Student: What surface of the target does this antibody Fv cover?

Tutor: It covers a patch of loops and neighbouring helices on glycine reductase.

Student: Here is the target: MRIILFFDQIQSGTGGKEGSNVELAVEKGGIGSYLMFEEYIKEIGGTVIATTYCSDNYFKDNEETVLSKMEGLVNKVKADILLCGPCFNYHNYAEMSSVLADYIQKKTECKPIVVCSEENADVIEKYKNDIVMVKMPKKGGTGLRESLKNMAKVIKKVHNNEKLAVEDNIYL

And the starting Fv: VH: QVQLVQSGAEVKKPGSSVKVSCKASGYTFTDHFMHWVRQAPGQGLEWIGVIDPKDDETAYNQKFKGRATITADKSTSTAYMELSSLRSEDTAVYYCARADDDAGEFPSTLDVWGQGTLVTVSS VL: QIQLTQSPSSLSASVGDRVTITCSASSSVYRMYWYQQKPGKAPKAWIYKTSNLESGVPSRFSGSGSGTDYTLTISSLQPEDFATYYCQQALDYPWTFGGGTKVEIK

Backbone model:
Amino acid sequence: MRIILFFDQIQSGTGGKEGSNVELAVEKGGIGSYLMFEEYIKEIGGTVIATTYCSDNYFKDNEETVLSKMEGLVNKVKADILLCGPCFNYHNYAEMSSVLADYIQKKTECKPIVVCSEENADVIEKYKNDIVMVKMPKKGGTGLRESLKNMAKVIKKVHNNEKLAVEDNIYL
Amino acid sequence: QVQLVQSGAEVKKPGSSVKVSCKASGYTFTDHFMHWVRQAPGQGLEWIGVIDPKDDETAYNQKFKGRATITADKSTSTAYMELSSLRSEDTAVYYCARADDDAGEFPSTLDVWGQGTLVTVSS
Amino acid sequence: QIQLTQSPSSLSASVGDRVTITCSASSSVYRMYWYQQKPGKAPKAWIYKTSNLESGVPSRFSGSGSGTDYTLTISSLQPEDFATYYCQQALDYPWTFGGGTKVEIK
């Protein structure tokens, strides 16, 4: 299965939280925090063909451009899955990921997944009924490896059009 | 100025319990996880566990699960670590240490340490 | 749990020497953290996220590595660098430390 990652400036390793203006970019393969969950993606037969990233500030000012370019990319490379996250507790990344995921789901055959922690309650409440949202521990919380392994299992289920339920550790 | 101040040294008998305190100041107590690490004389560092002071969620090194209890008091900005059923091999300096809070980043570092509390377990 | 093996366990070197401390993980870690500890004192955060120096750490210190193999290097050893250095992984609980490397100045 062909996976595109969508990272912010932090998870890509290209900027900090405040004041970053990182333009939308594409790198071949997995970069940044992908190393943290690479093992689990490989176990489910996934291949990360590209990592896309931009800062939340860039997305805010250039939303339509980012959405259009991401649509074009996922169609061009025939991506099966768009993985947005893990966002953890960063609200602005969770928000832009959810906007992107909602758009890609409506405009393409690519299946998006958003991954974030419960600190993003307002974003979760807004999007949980429309897009697949996978739970992560709060920053510094327990069970990170188990949550990353579960994230990979959910990716496989989504790819196979399997029904998801509460035991899949998603927001319902 | 960020500071962690621990309670004083203690001498304990085998089979008893000890409760070490860690008073935090100079930052918002509930914004940072608090870790506990020990160091036996002449030995390395050993992680005991962690608490999120915001909601009291904890995790423990399996070696100490059942004997260690980590708590936090938001009203006094104080974390506690209690170790029960003490043995001579529990003789160590016990440290509290604050996790660096860099939102959106995982994992984090222990950026501020308490001065340490010597606990001596002897008959 | 992830085991960290530091090497050497101790070393003795002259002022001005280049010193290298290695830390090997039992499985791939994302980043490595380093602490300096002087006798009778609490550890101090020294290097974070593999290669970033904490505030006040002299530029003669550097960190590098990826996967399972990480290093701390002192380019020109100074008398104040006498300490024990610990590596630490924070990818998974329980957090684990290396056994330490004691640096002694001749």
């Amino acid at each position: 299965m062909r996976i595109i990652l969508f990272f912010d400036q932090i998870q890509s390793g290209t900027g900090g939280k405040e004041g970053s203006n990182v333009e939308l970019a594409v790198e071949k393969g997995g970069i940044g925090s992908y190393l943290m969950f690479e093992e689990y993606i490989k176990e489910i037969g996934g291949t990360v063909i590209a990592t896309t990233y931009c800062s939340d500030n860039y997305f805010k000012d250039n939303e339509e451009t980012v959405l259009s370019k991401m649509e074009g990319l996922v169609n061009k490379v025939k991506a099966d899955i768009l993985l947005c996250g893990p966002c953890f507790n960063y609200h602005n990344y969770a928000e832009m990921s959810s906007v992107l995921a909602d758009y890609i789901q409506k405009k393409t055959e690519c299946k998006p997944i958003v991954v974030c922690s419960e600190e993003n309650a307002d974003v979760i409440e807004k999007y949980k009924n429309d897009i697949v949202m996978v739970k992560m521990p709060k920053k510094g919380g327990t069970g990170l490896r188990e949550s990353l392994k579960n994230m990979a299992k959910v990716i496989k289920k989504v790819h196979n059009n399997e029904k998801l339920a509460v035991e899949d550790n998603i927001y319902l | 100025q960020v500071q962690l101040v621990q309670s004083g040294a203690e001498v304990k008998k085998p089979g008893s319990s000890v409760k070490v305190s860690c008073k935090a100041s100079g930052y918002t107590f509930t914004d940072h996880f608090m870790h506990w690490v020990r160091q036996a004389p002449g030995q390395g560092l050993e992680w005991i566990g962690v608490i999120d002071p915001k909601d009291d969620e904890t995790a423990y090194n399996q070696k100490f699960k059942g004997r260690a209890t980590i708590t936090a008091d938001k009203s006094t900005s104080t974390a506690y670590m209690e170790l029960s059923s003490l043995r001579s091999e529990d003789t160590a300096v016990y440290y509290c240490a604050r996790a660096d809070d860099d939102a959106g980043e995982f994992p984090s570092t222990l950026d501020v340490w308490g001065q340490g509390t010597l606990v001596t377990v002897s008959s | 749990q992830i085991q960290l093996t530091q090497s050497p366990s101790s070393l003795s070197a002259s002022v001005g020497d280049r010193v290298t401390i290695t830390c090997s993980a039992s499985s791939s870690v994302y980043r490595m953290y380093w602490y300096q500890q002087k006798p009778g004192k609490a550890p101090k955060a020294w290097i974070y996220k593999t290669s970033n120096l904490e505030s006040g750490v002299p530029s003669r210190f550097s960190g590098s590595g990826s996967g399972t193999d990480y290093t701390l290097t002192i380019s020109s050893l100074q008398p104040e660098d006498f300490a024990t250095y610990y590596c630490q992984q924070a990818l998974d609980y329980p957090w684990t430390f290396g056994g330490g490397t004691k640096v002694e100045i001749k």

Tutor: All structures and binding changes here come from computation, not measurement. Numbering is sequential along each chain; H: and L: mark the binder's heavy and light chains, and target residues have no prefix.

Student: What comes of A to D at position H:103 with F to Y at position H:106?

Tutor: Predicted affinity increases greatly, making this the incumbent. In CDR-H3, H:D103 lies against K17 as the alanine does, plausibly with better charge complementarity. H:Y106 keeps the phenylalanine's contacts, adding M36 and a hydrogen bond to the G140 backbone. Either mutation could be responsible.

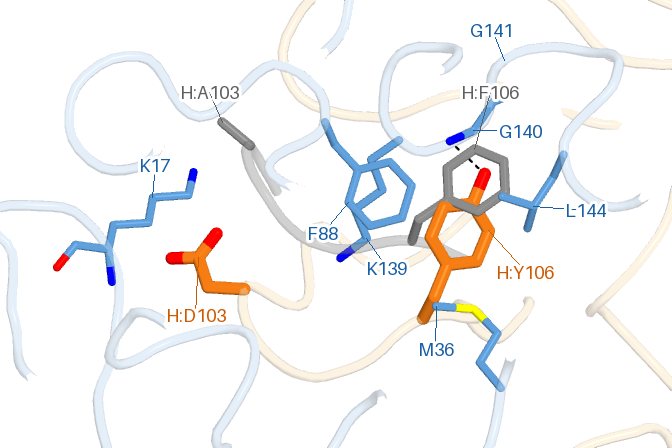
A to D at H:103 and F to Y at H:106 near K17, F88 and G140, with old side chains gray, new ones orange and target residues blue. Only one of the repeated predictions is pictured each time, with dashes for its possible hydrogen bonds; the description keeps to bonds found in a majority of the models.

Student: And D to E at position H:101 with D to A at position H:103?

Tutor: Computed binding goes down sharply. H:E101 gains a salt bridge to K139, but H:A103 only grazes K17. Losing the acid beside that lysine may outweigh the new bridge.

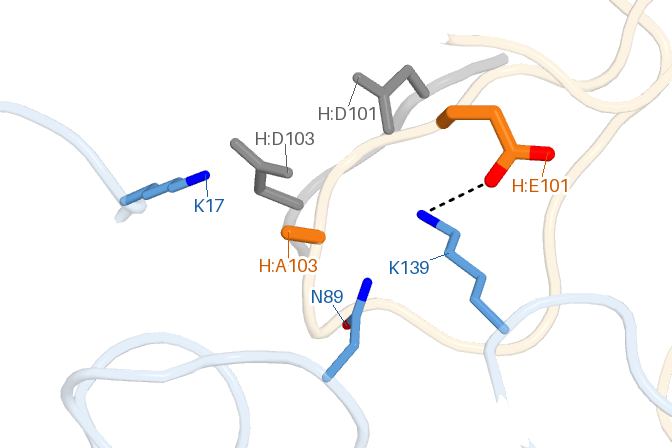
D to E at H:101 and D to A at H:103, near K17, N89 and K139.

Student: What about Y to D at both H:106 and L:93?

Tutor: The pair is predicted to boost binding greatly and joins the incumbent. H:D106 retains only F88 from the tyrosine's contacts. In CDR-L3, L:D93 stays against T142 and hydrogen-bonds to the backbone of G143 instead of G140, which H:H35 now engages. Smaller, acidic residues may fit this lysine-bearing loop better.

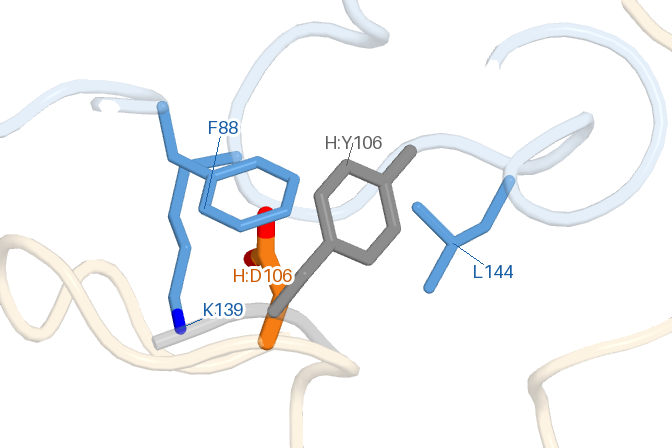
Y to D at H:106, near F88, K139 and L144.

Student: How does S to M at position H:108 fare with L to G at position L:91?

Tutor: Predicted affinity decreases steeply. Methionine reaches L144 but gives up serine's hydrogen bond to G140. Glycine keeps the backbone bond to R145, yet has no side chain to replace leucine against L144 and R145.

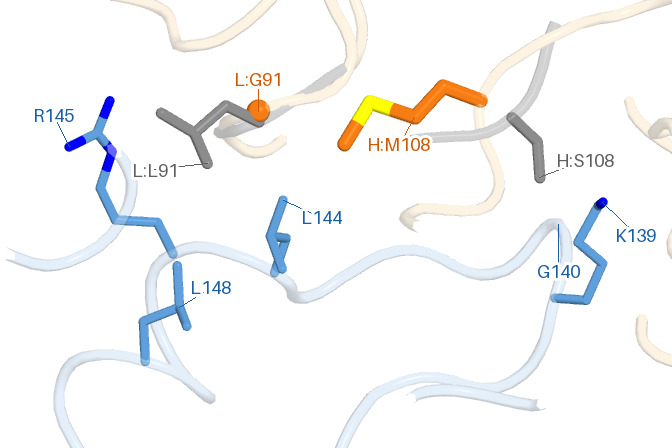
S to M at H:108 and L to G at L:91, near G140, L144 and R145.

Student: Next, E to Q at position H:57 with D to W at position H:102?

Tutor: These mutations are predicted to diminish binding. Neutral glutamine drops a CDR-H2 salt bridge to K138. Tryptophan keeps the backbone bond to K139 and touches K17, but H:D100 loses its bridge to K139. Added bulk seems a poor exchange for charge pairing.

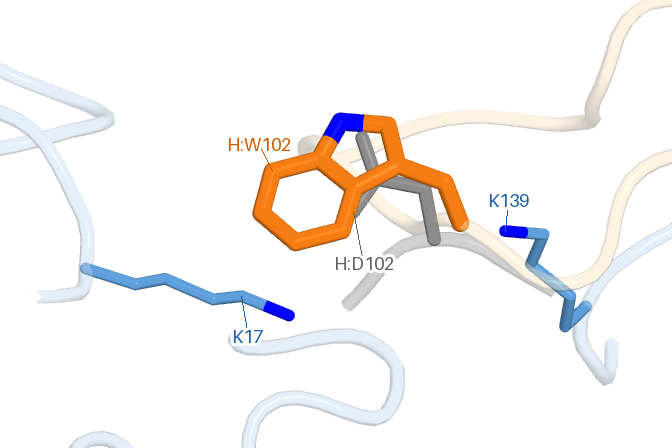
D to W at H:102, near K17 and K139.

Student: What follows from D to N at position H:55 with L to E at position L:91?

Tutor: Computed binding is essentially unchanged, so the incumbent stays. Both H:55 and H:E57 lose their bridges to K138. L:E91 forms one with R145 while L:D92 loses its own. The contacts do not readily explain the even result.

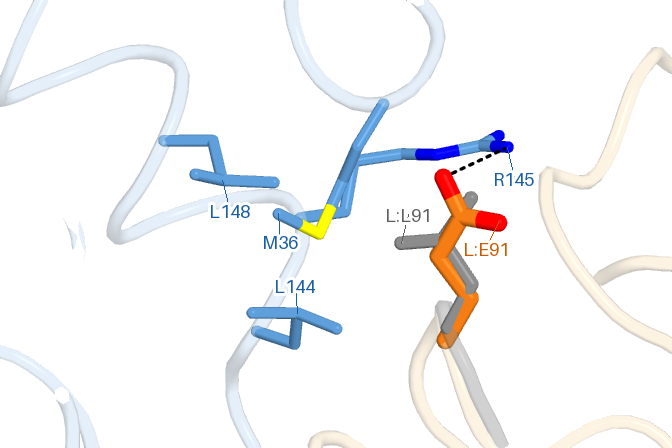
L to E at L:91, near L144 and R145.

Student: And V to S at position H:50 with W to H at position L:95?

Tutor: Predicted affinity holds about level, and neither mutation is kept. Histidine rests on T142 as tryptophan does, and H:50 is peripheral with either side chain, which may explain the tolerance.

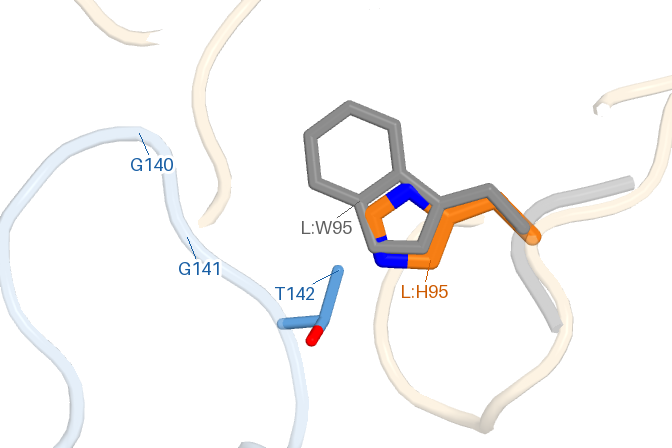
W to H at L:95, near G140, G141 and T142.

Student: What of the round with G to P at position H:104 and Y to N at position L:30?

Tutor: Computed binding goes down. Proline meets I10, K17 and Y90, but glycine's backbone bonds to Q11 and N89 disappear, perhaps because this turn needs glycine's flexibility. In CDR-L1, asparagine keeps M36 but loses S33.

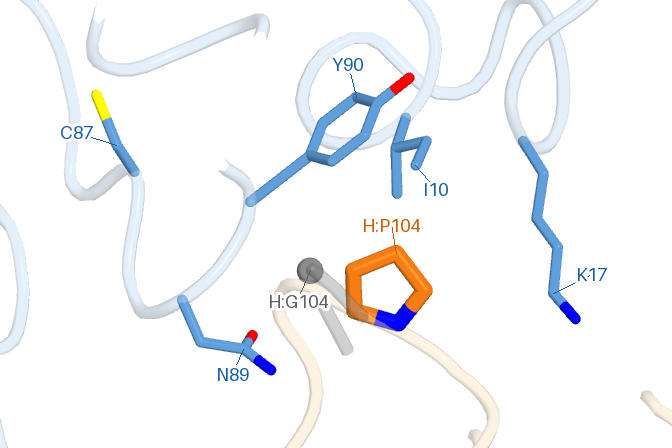
G to P at H:104, near I10, K17, N89 and Y90.

Student: How about D to L at position H:106 with S to E at position H:108?

Tutor: Predicted affinity decreases. Leucine extends its contacts beyond F88 to P137 and L144, but both H:108 and H:H35 stop hydrogen-bonding to G140, and the bridge from H:D100 to K139 goes. Extra hydrophobic contact apparently cannot compensate, even with H:D103 now pairing with K139.

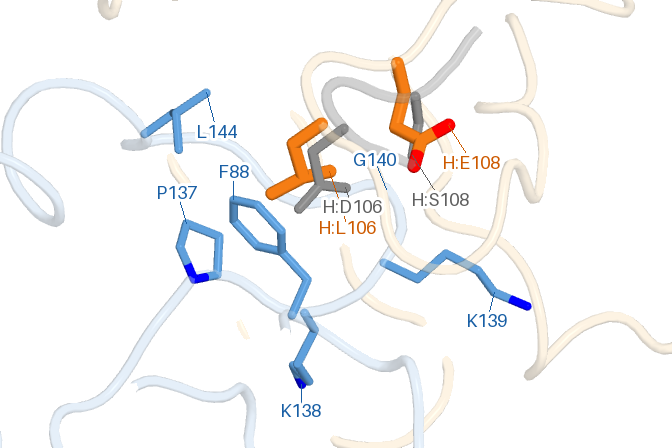
D to L at H:106 and S to E at H:108, near F88, G140 and L144.

Student: Then F to N at position H:33 with G to S at position H:104?

Tutor: Together they are predicted to diminish binding greatly. The CDR-H1 phenylalanine spans K138 through G141, whereas asparagine engages only G140. Serine touches Y90 but, like proline, forfeits the backbone bonds to Q11 and N89.

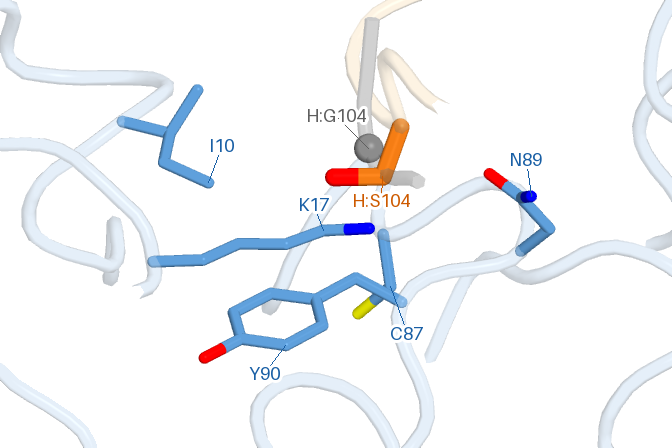
G to S at H:104, near N89 and Y90.

Student: What happens with D to L at position H:100 and D to N at position L:93?

Tutor: There is a large decrease in predicted affinity. Leucine cannot form the salt bridge to K139, and asparagine loses the G143 bond while hardly reaching T142. Both remove negative charge near a basic loop, a likely cost.

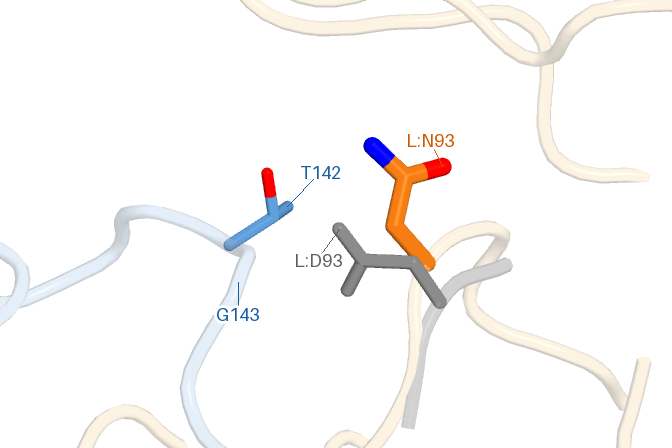
D to N at L:93, near T142 and G143.

Student: And L to K at position L:91 with W to F at position L:95?

Tutor: Computed binding goes far down. Lysine bridges to E39 and contacts M36 and Y40, but abandons leucine's packing against L144 and R145. Phenylalanine still meets T142. The lost packing may matter, as may H:D100 releasing K139.

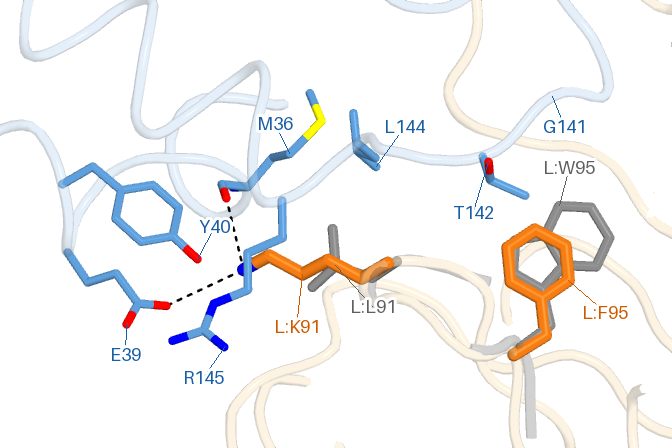
L to K at L:91 and W to F at L:95, near E39, T142 and R145.

Student: What about D to S at position H:55 with S to P at position L:27?

Tutor: This round is predicted to diminish binding severely. K138 loses its bridges to H:55 and H:E57, while L:27 only brushes R145 either way. Those bridges also vanish in the level round with H:N55, so their loss alone does not explain this drop.

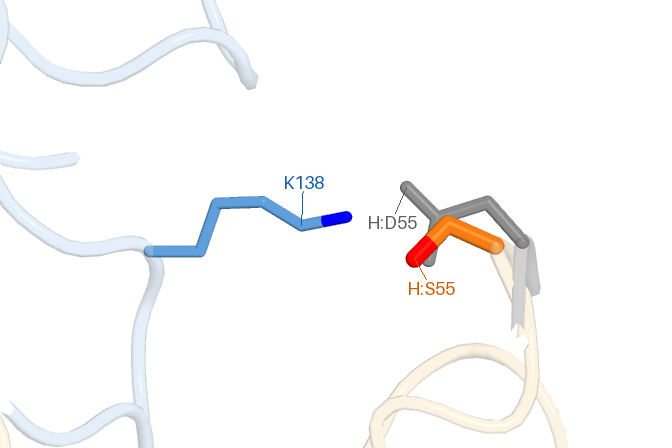
D to S at H:55, near K138.

Student: And F to T at position H:33 with Y to F at position L:30?

Tutor: Predicted affinity decreases sharply. L:F30 keeps S33 and M36 and adds L35, but threonine, like asparagine, holds only G140. With both H:33 replacements, CDR-H3 loses bonds to K139 and G140, suggesting that the ring helps seat the target loop.

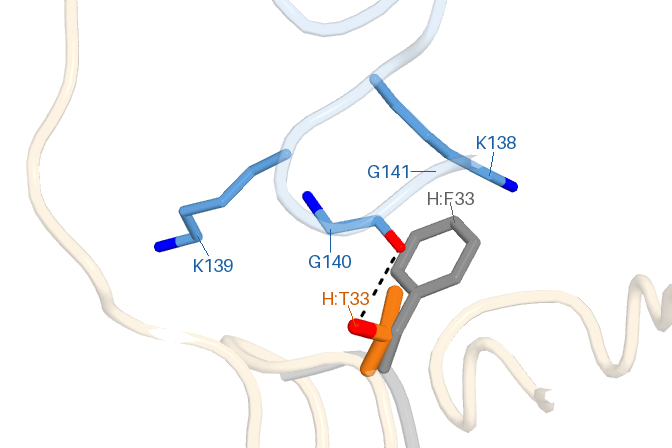
F to T at H:33, near K138 through G141.

Student: Which design ranks highest overall?

Tutor: The incumbent from the third round, with aspartate at H:103, H:106 and L:93, is predicted to bind far better than the start: VH: QVQLVQSGAEVKKPGSSVKVSCKASGYTFTDHFMHWVRQAPGQGLEWIGVIDPKDDETAYNQKFKGRATITADKSTSTAYMELSSLRSEDTAVYYCARADDDDGEDPSTLDVWGQGTLVTVSS VL: QIQLTQSPSSLSASVGDRVTITCSASSSVYRMYWYQQKPGKAPKAWIYKTSNLESGVPSRFSGSGSGTDYTLTISSLQPEDFATYYCQQALDDPWTFGGGTKVEIK

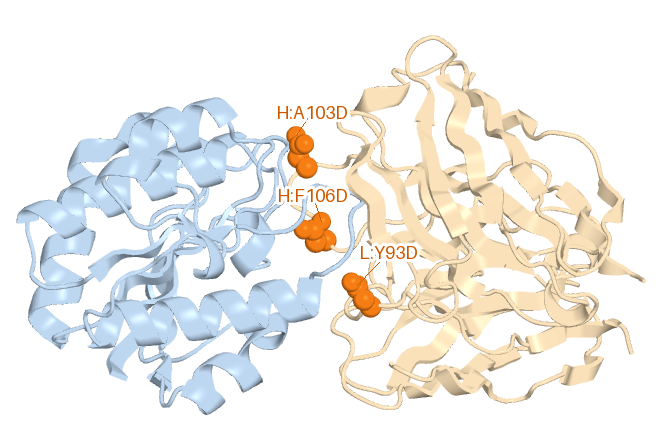
The final complex, with the target pale blue, the binder pale orange and side chains that differ from the start as orange spheres.

Student: So what does this target want from a binder?

Tutor: The predictions favor acids facing its basic residues: H:D52, H:D55 and H:E57 at K138, H:D100 at K139, H:D103 at K17 and L:D92 at R145. They also favor an aromatic ring at H:33, glycine at H:104, serine at H:108 to bond with G140, and aspartates at H:106 and L:93. Leucine suits L:91, though glutamate appears tolerable, as does histidine at L:95.

Because the mutations come in pairs, each preference is an inference. The predictions argue against neutralizing the acids around the lysines, shrinking H:33, placing glycine or lysine at L:91, or trading backbone hydrogen bonds for bulk.